Editing a nanobody against a MobA-like protein from Beggiatoa

The target is a putative MobA-like protein from the bacterium Beggiatoa, or possibly one domain of it. Its sequence: MHITGILLAAGQSQRFGSPKLRHILPQQQLPLILASAQILQPWVKQLLVVVRPDDIELQRLLTIAGYTYVICEASTLGMGHSLACGVQASATADAWLVALADMPFIQAQTIQRLVTHLENGVALVAPYYRGKRGHPVGFAHQFYTPLSQLTGDSGARAIIEAHITTLLPLHGDDKGILQDIDTIDDLPPA

The binder is a 122-residue nanobody. Starting sequence: QVQLVESGGGSVQPGGSLRLSCVVSGYTSGIHGRGWFRQVPGKGLEWVSGIIWSDGSTYYADSVKGRFTISQDNAKNTVYLQMNSLKPEDTAMYYCAAFIREEYYNIIRAYWGKGTQVTVSS

In silico complex, binder last:
């Protein structure tokens, strides 16, 4: 089965005060984007990082680190456009694992569980921590059309809600599925 | 379609030198970047050096800076890695990579060679 990871990295870092995705995480000694990418990369056949066209330094970092990326011209129009870019660029995938570039704390076991369920034919799967849905979210190929047509600033939320009875919740103890880095105060201590 | 072929690996004593070559073929658009990576069995892939197509800028991992030199010959579609002052820690499988803009969807895709072994031992 060909599962493509899509790592959404086209957002702006205004509340962080500096280029968030290139900020070095003290524990991992890696830029935030690379810490997030390395969690996913071993579990997917391909990983596509979706970036905005003006973020030249992020594109350079991804090249140096050996990642494939998609330059999404429409990404400034919202996260829906960024996700559509990634899905359109991987139309032959059997499933997608959709992740956010600012979530570096997700456990490898969570990714493994999501991938295992997609490989067993689950159409829509997401991890849960204490009753809250987190990231990444897995989509089988039947979601190609609605994912590839996303617009606006909402991600896949409406698609997930429209198919909530199909969603397989994976309950577990990984709080990292809810932990994003949005401000500098979100960084762990050195 | 796109193929990368490394050569120049081998065995050398500590302090020695090797020059790796990588020929890139089968592409129809310009190469966005080229680089060298290495991997010790059981460990993750480590970036070594890169060249950016647009301005020719070169970059090196701290572990090889001052010892390794990346260069390219665009007429031969070849990227080189001159490795001097080799250490046992440099023993690894070395992979060439090319980053190519695909015609559709603005993908900059990484393409990889099969690797060439470098062994530094007494």
């Amino acid at each position: 089965m060909h599962i493509t990871g899509i790592l959404l990295a086209a957002g702006q870092s205004q509340r962080f005060g500096s280029p968030k995705l290139r900020h070095i995480l003290p524990q991992q000694q890696l830029p935030l984007i690379l810490a997030s990418a390395q969690i996913l990369q071993p579990w997917v056949k391909q990983l596509l990082v979706v970036v905005r066209p003006d973020d030249i330094e992020l594109q350079r970092l991804l090249t140096i680190a050996g990642y494939t990326y998609v330059i999404c011209e429409a990404s400034t129009l919202g996260m829906g456009h960024s996700l559509a870019c990634g899905v359109q660029a991987s139309a032959t995938a059997d499933a997608w694992l959709v992740a956010l570039a600012d979530m570096p704390f997700i456990q490898a076991q969570t990714i493994q569980r999501l991938v295992t369920h997609l490989e067993n034919g689950v159409a829509l799967v997401a991890p849960y921590y204490r009753g809250k849905r987190g990231h990444p979210v897995g989509f089988a190929h039947q979601f190609y059309t609605p994912l590839s047509q996303l617009t606006g600033d909402s991600g896949a939320r409406a698609i997930i809600e429209a198919h909530i009875t199909t969603l397989l919740p994976l309950h577990g103890d990984d709080k990292g599925i809810l932990q994003d880095i949005d401000t500098i105060d979100d960084l762990p201590p050195a | 379609q796109v193929q990368l072929v490394e050569s120049g690996g081998g065995s050398v004593q500590p302090g020695g030198s090797l020059r790796l070559s990588c020929v890139v073929s089968g592409y129809t658009s310009g190469i966005h970047g080229r680089g060298w990576f290495r991997q010790v069995p059981g460990k993750g892939l480590e970036w070594v050096s890169g060249i950016i197509w647009s301005d020719g800028s070169t970059y090196y991992a701290d572990s090889v800076k001052g010892r390794f030199t990346i260069s390219q010959d665009n007429a031969k579609n070849t990227v080189y890695l001159q490795m001097n002052s080799l250490k046992p820690e440099d023993t690894a499988m070395y992979y060439c990579a090319a980053f190519i803009r695909e015609e559709y969807y603005n993908i900059i895709r990484a393409y990889w060679g099969k690797g060439t072994q470098v062994t530094v031992s007494s």

The target's site runs from a helix (Arg60 to Ala65) through a loop (Gly66 to Thr68) into a strand (Tyr69 to Ile71), with Gln46 and Ala89 nearby. The nanobody's CDR3 loop pairs backbone to backbone with that strand, while CDR2 and the framework meet the helix. Numbering is sequential along each chain, not by an antibody scheme. All structures and outcomes here are a model's predictions, not measurements.

Trial 1. What does Y105R do in the binder's CDR3?

Result: computed binding goes down. Tyr105 packs against the target's Gln88 and Ala89, whereas arginine only grazes Ala89, and binder Ile108 loses touch with target Ile71. The flexible, charged chain seems to give up the ring's packing for nothing in return. Tyr105 stays.

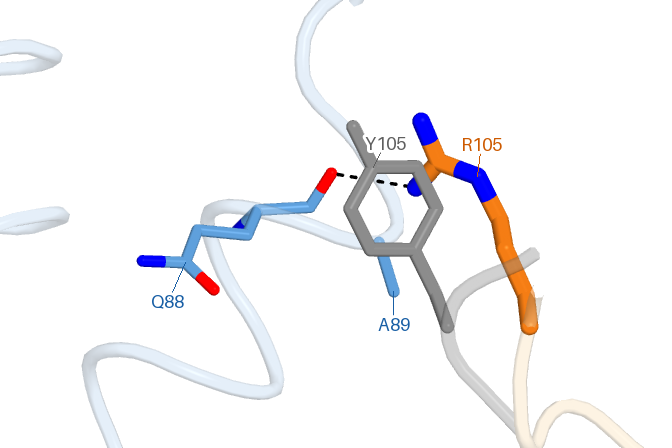
Y105R beside target Gln88 and Ala89, with the old side chain gray, the new one orange and target residues blue. Only one of the repeated predictions is pictured each time, with dashes for its possible hydrogen bonds; the description keeps to bonds found in a majority of the models.

Trial 2. How does I107M, also in CDR3, fare?

Result: it scores below the starting design. Isoleucine rests on target Ala89, and the longer methionine also reaches Thr68 and Val70. Contacts form elsewhere too, but binder Phe37 and Ile108 part from target Ile64 and Ile71, respectively. Extra reach may unsettle the surrounding fit, and the edit is dropped.

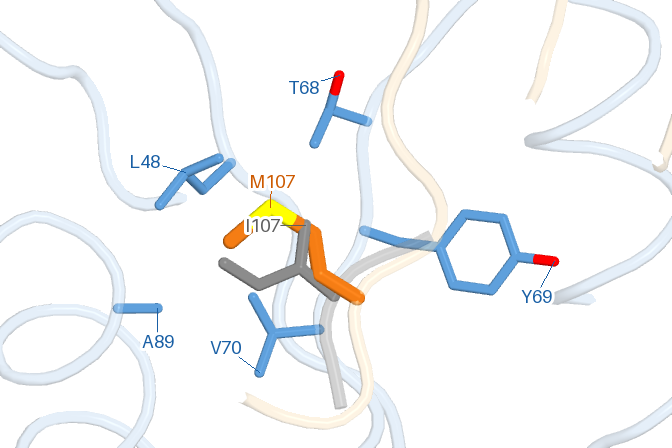
I107M with target Thr68, Val70 and Ala89.

Trial 3. What follows from F99W in CDR3?

Result: computed binding is about the same. Tryptophan keeps phenylalanine's packing on target Thr63 and Gly66 and adds a hydrogen bond to the Tyr67 backbone, while binder Ile52 meets target Arg60. These additions bring no clear gain, so Phe99 stays.

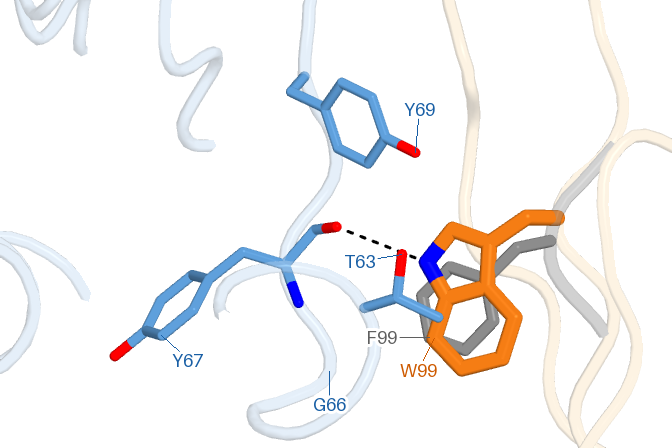
F99W with target Thr63, Gly66 and Tyr67.

Trial 4. What about I52S in CDR2?

Result: the variant is far less likely to bind, by the model, which cannot place it reliably on the target. Ile52 has no consistent target contact in the starting design, so contacts do not explain this. Its hydrophobic bulk may support the binding surface in a way small, polar serine cannot. Isoleucine is kept.

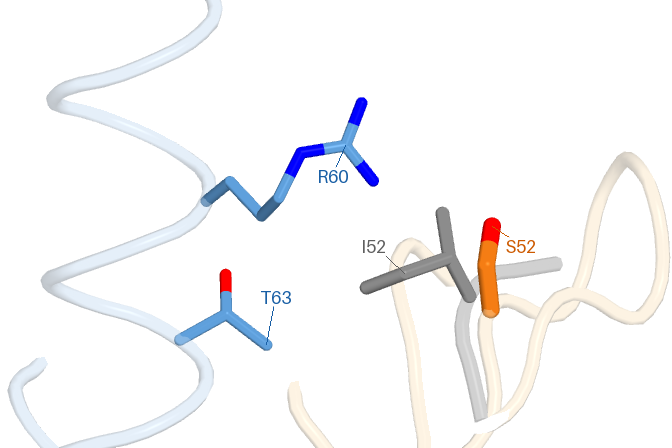
I52S near target Arg60 and Thr63, with the variant laid onto the earlier design's pose.

Trial 5. How does A110P affect CDR3?

Result: computed binding goes up, and this becomes the best design so far. Alanine's backbone hydrogen-bonds to target Thr68; proline, which has no backbone NH, packs against that residue instead. Binder Trp112 leaves target Gly66. Proline's snug fit, or its stiffening of the loop, probably outweighs these losses.

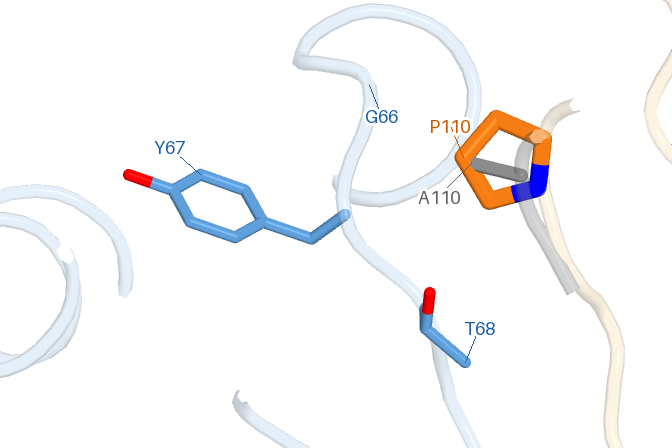
A110P with target Gly66, Tyr67 and Thr68.

Trial 6. What happens with I108V in CDR3?

Result: it scores level with the best design so far. Valine retains the backbone hydrogen bond and packing with target Tyr69 but falls short of Ile71. Both side chains are branched and suit a strand, so the pairing may matter more than the reach. Ile108 stays.

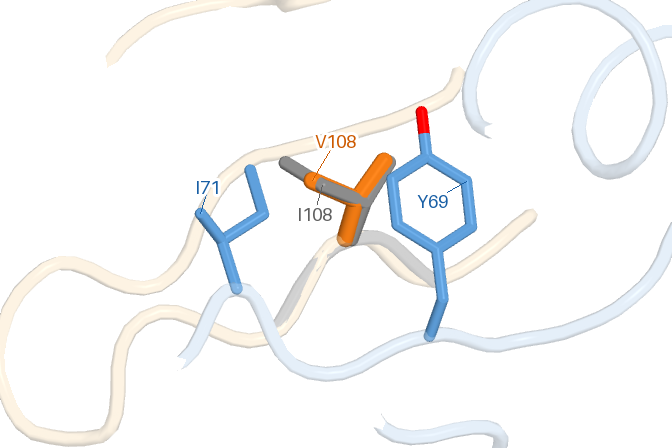
I108V with target Tyr69 and Ile71.

Trial 7. How does the model treat N106L in CDR3?

Result: the calculation disfavors it. Leucine keeps the backbone pairing and packing with target Ile71 and adds contact with Glu73. However, it cannot make asparagine's side-chain hydrogen bond to the Ile71 backbone, a plausible cause of the drop. Asn106 is retained.

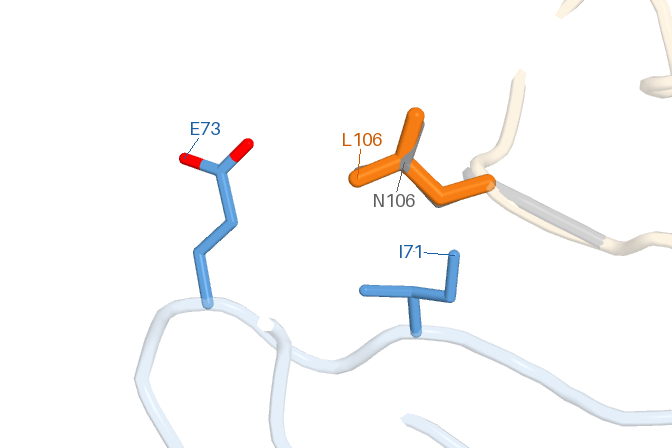
N106L with target Ile71 and Glu73.

Trial 8. What does H32Y do in CDR1?

Result: computed binding hardly moves. Histidine hydrogen-bonds to target Tyr69, while tyrosine merely brushes Gln59, Thr63 and Tyr69. That bond appears dispensable, but the edit offers no advantage and is not kept.

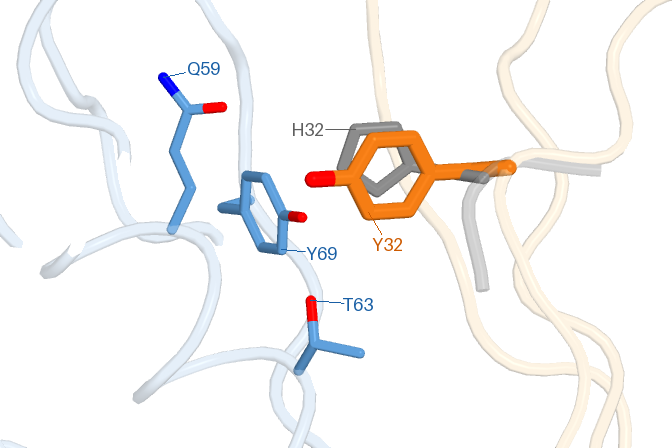
H32Y with target Gln59, Thr63 and Tyr69.

Trial 9. What follows from P110H in CDR3?

Result: the variant scores far below the best design so far. Proline sits against target Thr68, but with histidine the model finds no dependable arrangement of the complex. Since alanine and proline both fit, the larger ring may crowd the target's loop. Pro110 stays.

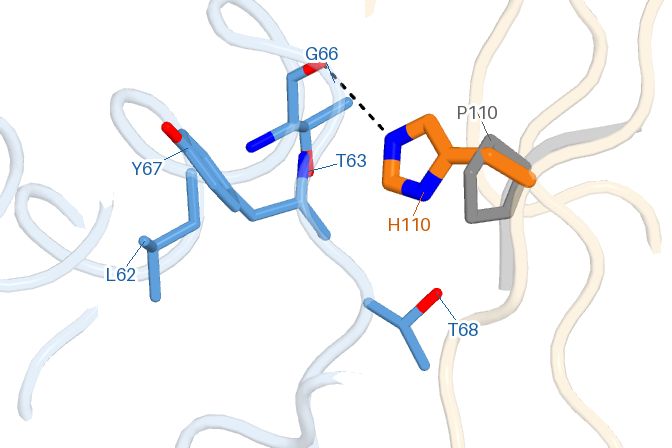
P110H with target Thr63, Gly66, Tyr67 and Thr68.

Trial 10. How does F99A in CDR3 fare?

Result: computed binding goes up sharply, and the edit is carried forward. Phenylalanine packs on target Thr63 and Gly66, while alanine scarcely reaches Thr63, and binder His32 loses its bond to target Tyr69. In exchange, binder Ile52 packs on target Thr63 and Ile64, and binder Ser57 hydrogen-bonds to target Arg60. A large ring at 99, whether phenylalanine or tryptophan, may hold CDR2 away from the helix.

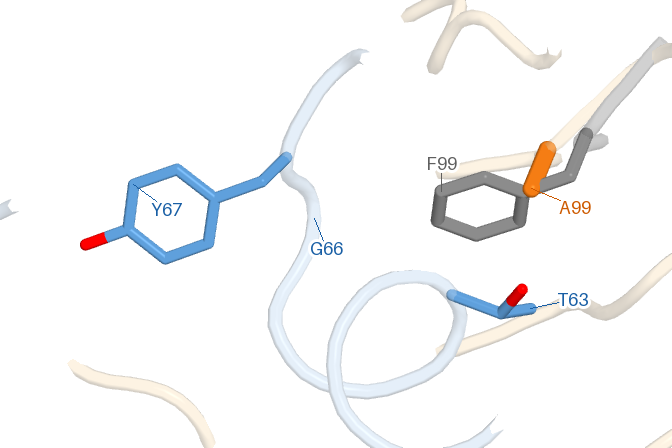
F99A with target Thr63, Gly66 and Tyr67.

Trial 11. What is the effect of I52F in CDR2?

Result: the variant is less likely to bind, by the model. Isoleucine now lies against target Arg60, Thr63 and Ile64. Phenylalanine misses Ile64, and binder Ser57 and Ile107 lose target Arg60 and Val70, respectively. New hydrogen bonds from binder His32 do not compensate. The flat ring seems a poorer match for the helix, so Ile52 stays.

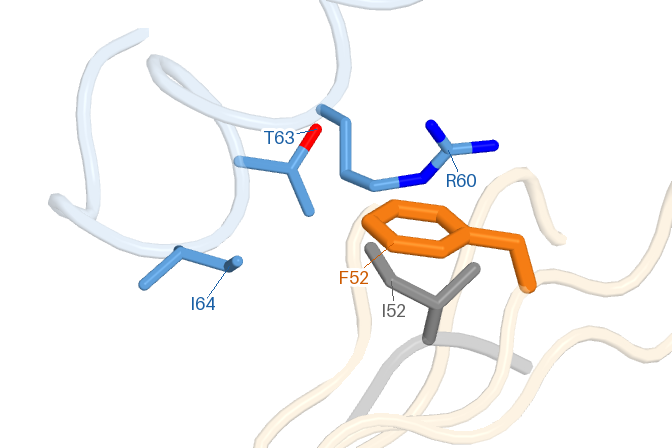
I52F with target Arg60, Thr63 and Ile64.

Trial 12. What does Y105R do in the design carrying A110P and F99A?

Result: the calculation favors it, making this the best design so far. Tyrosine here packs only on target Ala89; arginine hydrogen-bonds to that residue's backbone, and binder Ala99 settles against target Thr63. The same edit lowers computed binding in trial 1, so the intervening edits presumably position arginine to reach its partner.

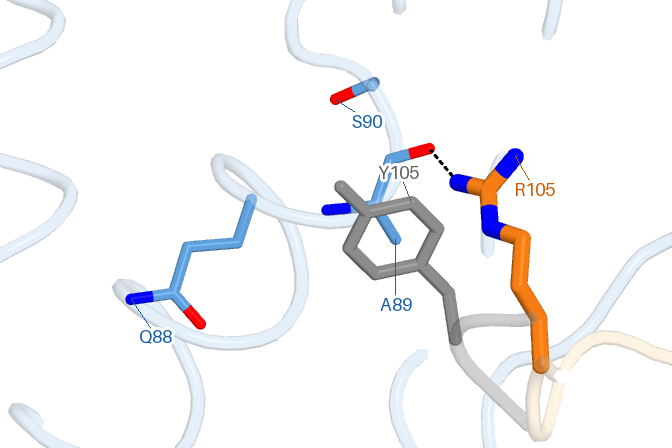
Y105R with target Gln88, Ala89 and Ser90.

Trial 13. What happens with I107F in CDR3?

Result: computed binding goes down. Isoleucine packs on target Val70 and Ala89, but phenylalanine shifts to Leu48 and Thr68. Binder Arg109 loses its hydrogen bond to target Gln46, and binder Pro110 lifts off target Tyr67 and Thr68. As with methionine, a longer side chain appears to disturb its neighbors. Ile107 remains.

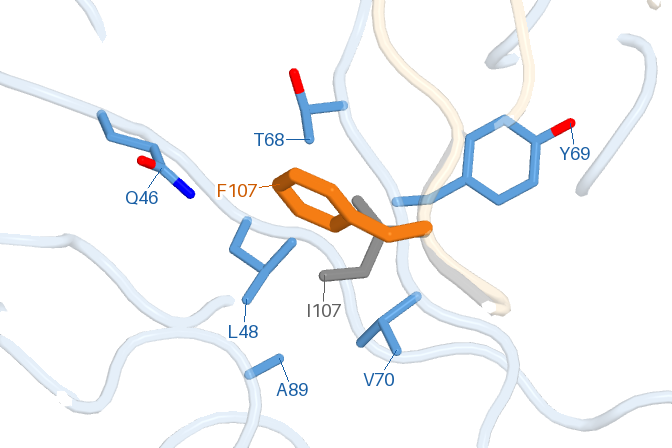
I107F with target Leu48, Thr68, Val70 and Ala89.

Trial 14. How does I52V in CDR2 compare?

Result: it scores far below the best design so far and is dropped. Valine touches target Arg60 and Ile64 just as isoleucine does, so the contacts leave this unexplained. Being one carbon smaller, it may fill the space less completely.

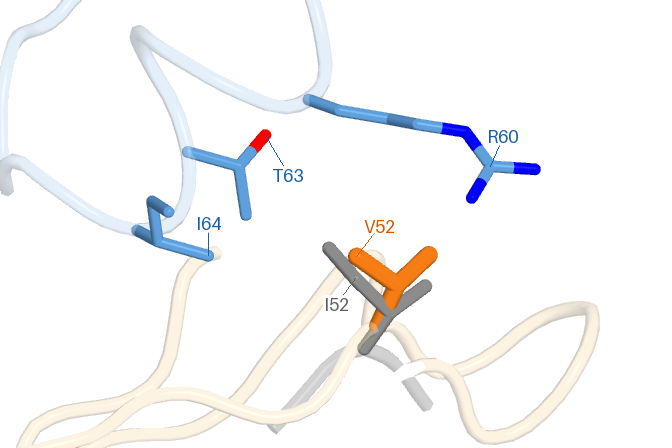
I52V with target Arg60, Thr63 and Ile64.

Trial 15. What about G33A in CDR1?

Result: the calculation strongly disfavors it. Glycine lightly touches target Thr63, and alanine has no consistent contact. Binder Asn106 gains a hydrogen bond to the target's Ile71 backbone, but binder Ile52 loses target Arg60 and Ile64, and binder Phe37 loses target Ala65. The added methyl may crowd the nanobody or alter its backbone, loosening its hold on the helix. Gly33 stays.

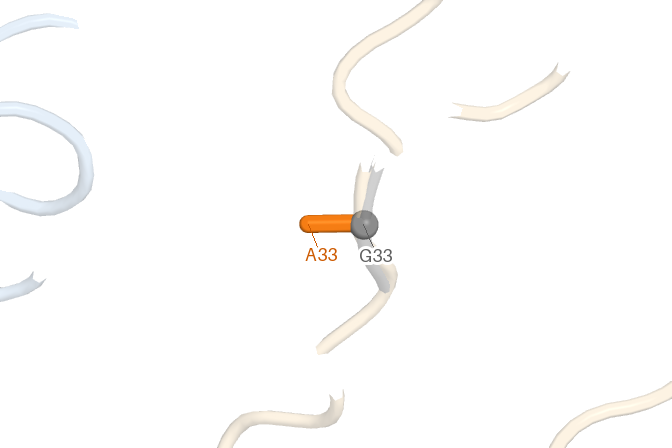
G33A with the old binder laid onto the new pose and no target residue close enough to be drawn.

Trial 16. What does I52T do in CDR2?

Result: computed binding goes down steeply. Threonine keeps isoleucine's contact with target Arg60 but loses Ile64. It is branched like isoleucine, yet smaller and polar, which probably suits this hydrophobic spot poorly. Ile52 is kept.

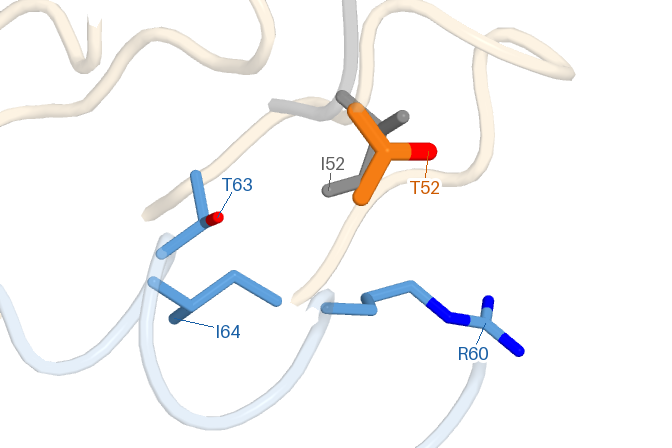
I52T with target Arg60, Thr63 and Ile64.

Trial 17. How does R109L in CDR3 fare?

Result: by the model, the variant is far less likely to bind. Leucine packs on target Thr68 as arginine does but cannot hydrogen-bond to Gln46. Losing that polar link is the likeliest explanation, and Arg109 stays.

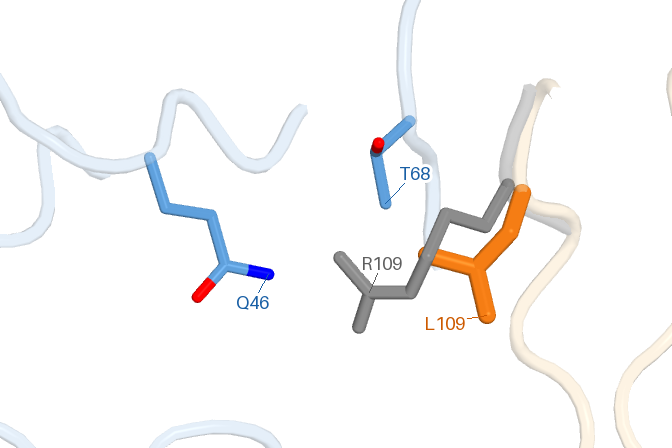
R109L with target Gln46 and Thr68.

The best design overall is that of trial 12, combining A110P, F99A and Y105R. Its predicted binding is far above the start's, and the model is confident in its interface. Final sequence: QVQLVESGGGSVQPGGSLRLSCVVSGYTSGIHGRGWFRQVPGKGLEWVSGIIWSDGSTYYADSVKGRFTISQDNAKNTVYLQMNSLKPEDTAMYYCAAAIREEYRNIIRPYWGKGTQVTVSS

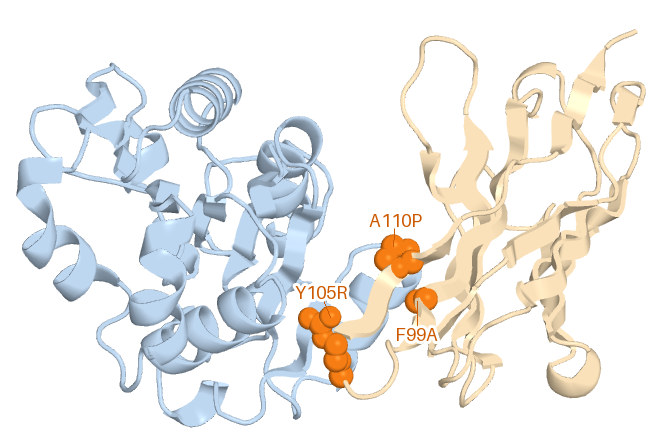
The final complex, with the target pale blue, the binder pale orange and side chains that differ from the start as orange spheres.

Along the target's strand, the predictions favor backbone pairing from binder Asn106 and Ile108 to target Ile71 and Tyr69, with valine tolerated at 108. Around that pairing they favor binder Ile107 against target Val70 and Ala89, and compact Pro110 against the target's loop. They also favor arginine at 109 for target Gln46 and, once Ala99 and Pro110 are present, at 105 for the Ala89 backbone.

At the target's helix, the predictions favor isoleucine at binder position 52 over every alternative tried, with little bulk at 99 and glycine at 33. Binder Phe37, Trp47 and Tyr59 cover target Ile64 and Ala65, and binder Asp55 forms a salt bridge with target Arg60, though none of these binder residues is tested by an edit. The calculation advises against large rings at 52, 99, 107 and 110, smaller residues at 52, methionine at 107, and leucine in place of the polar residues at 106 and 109.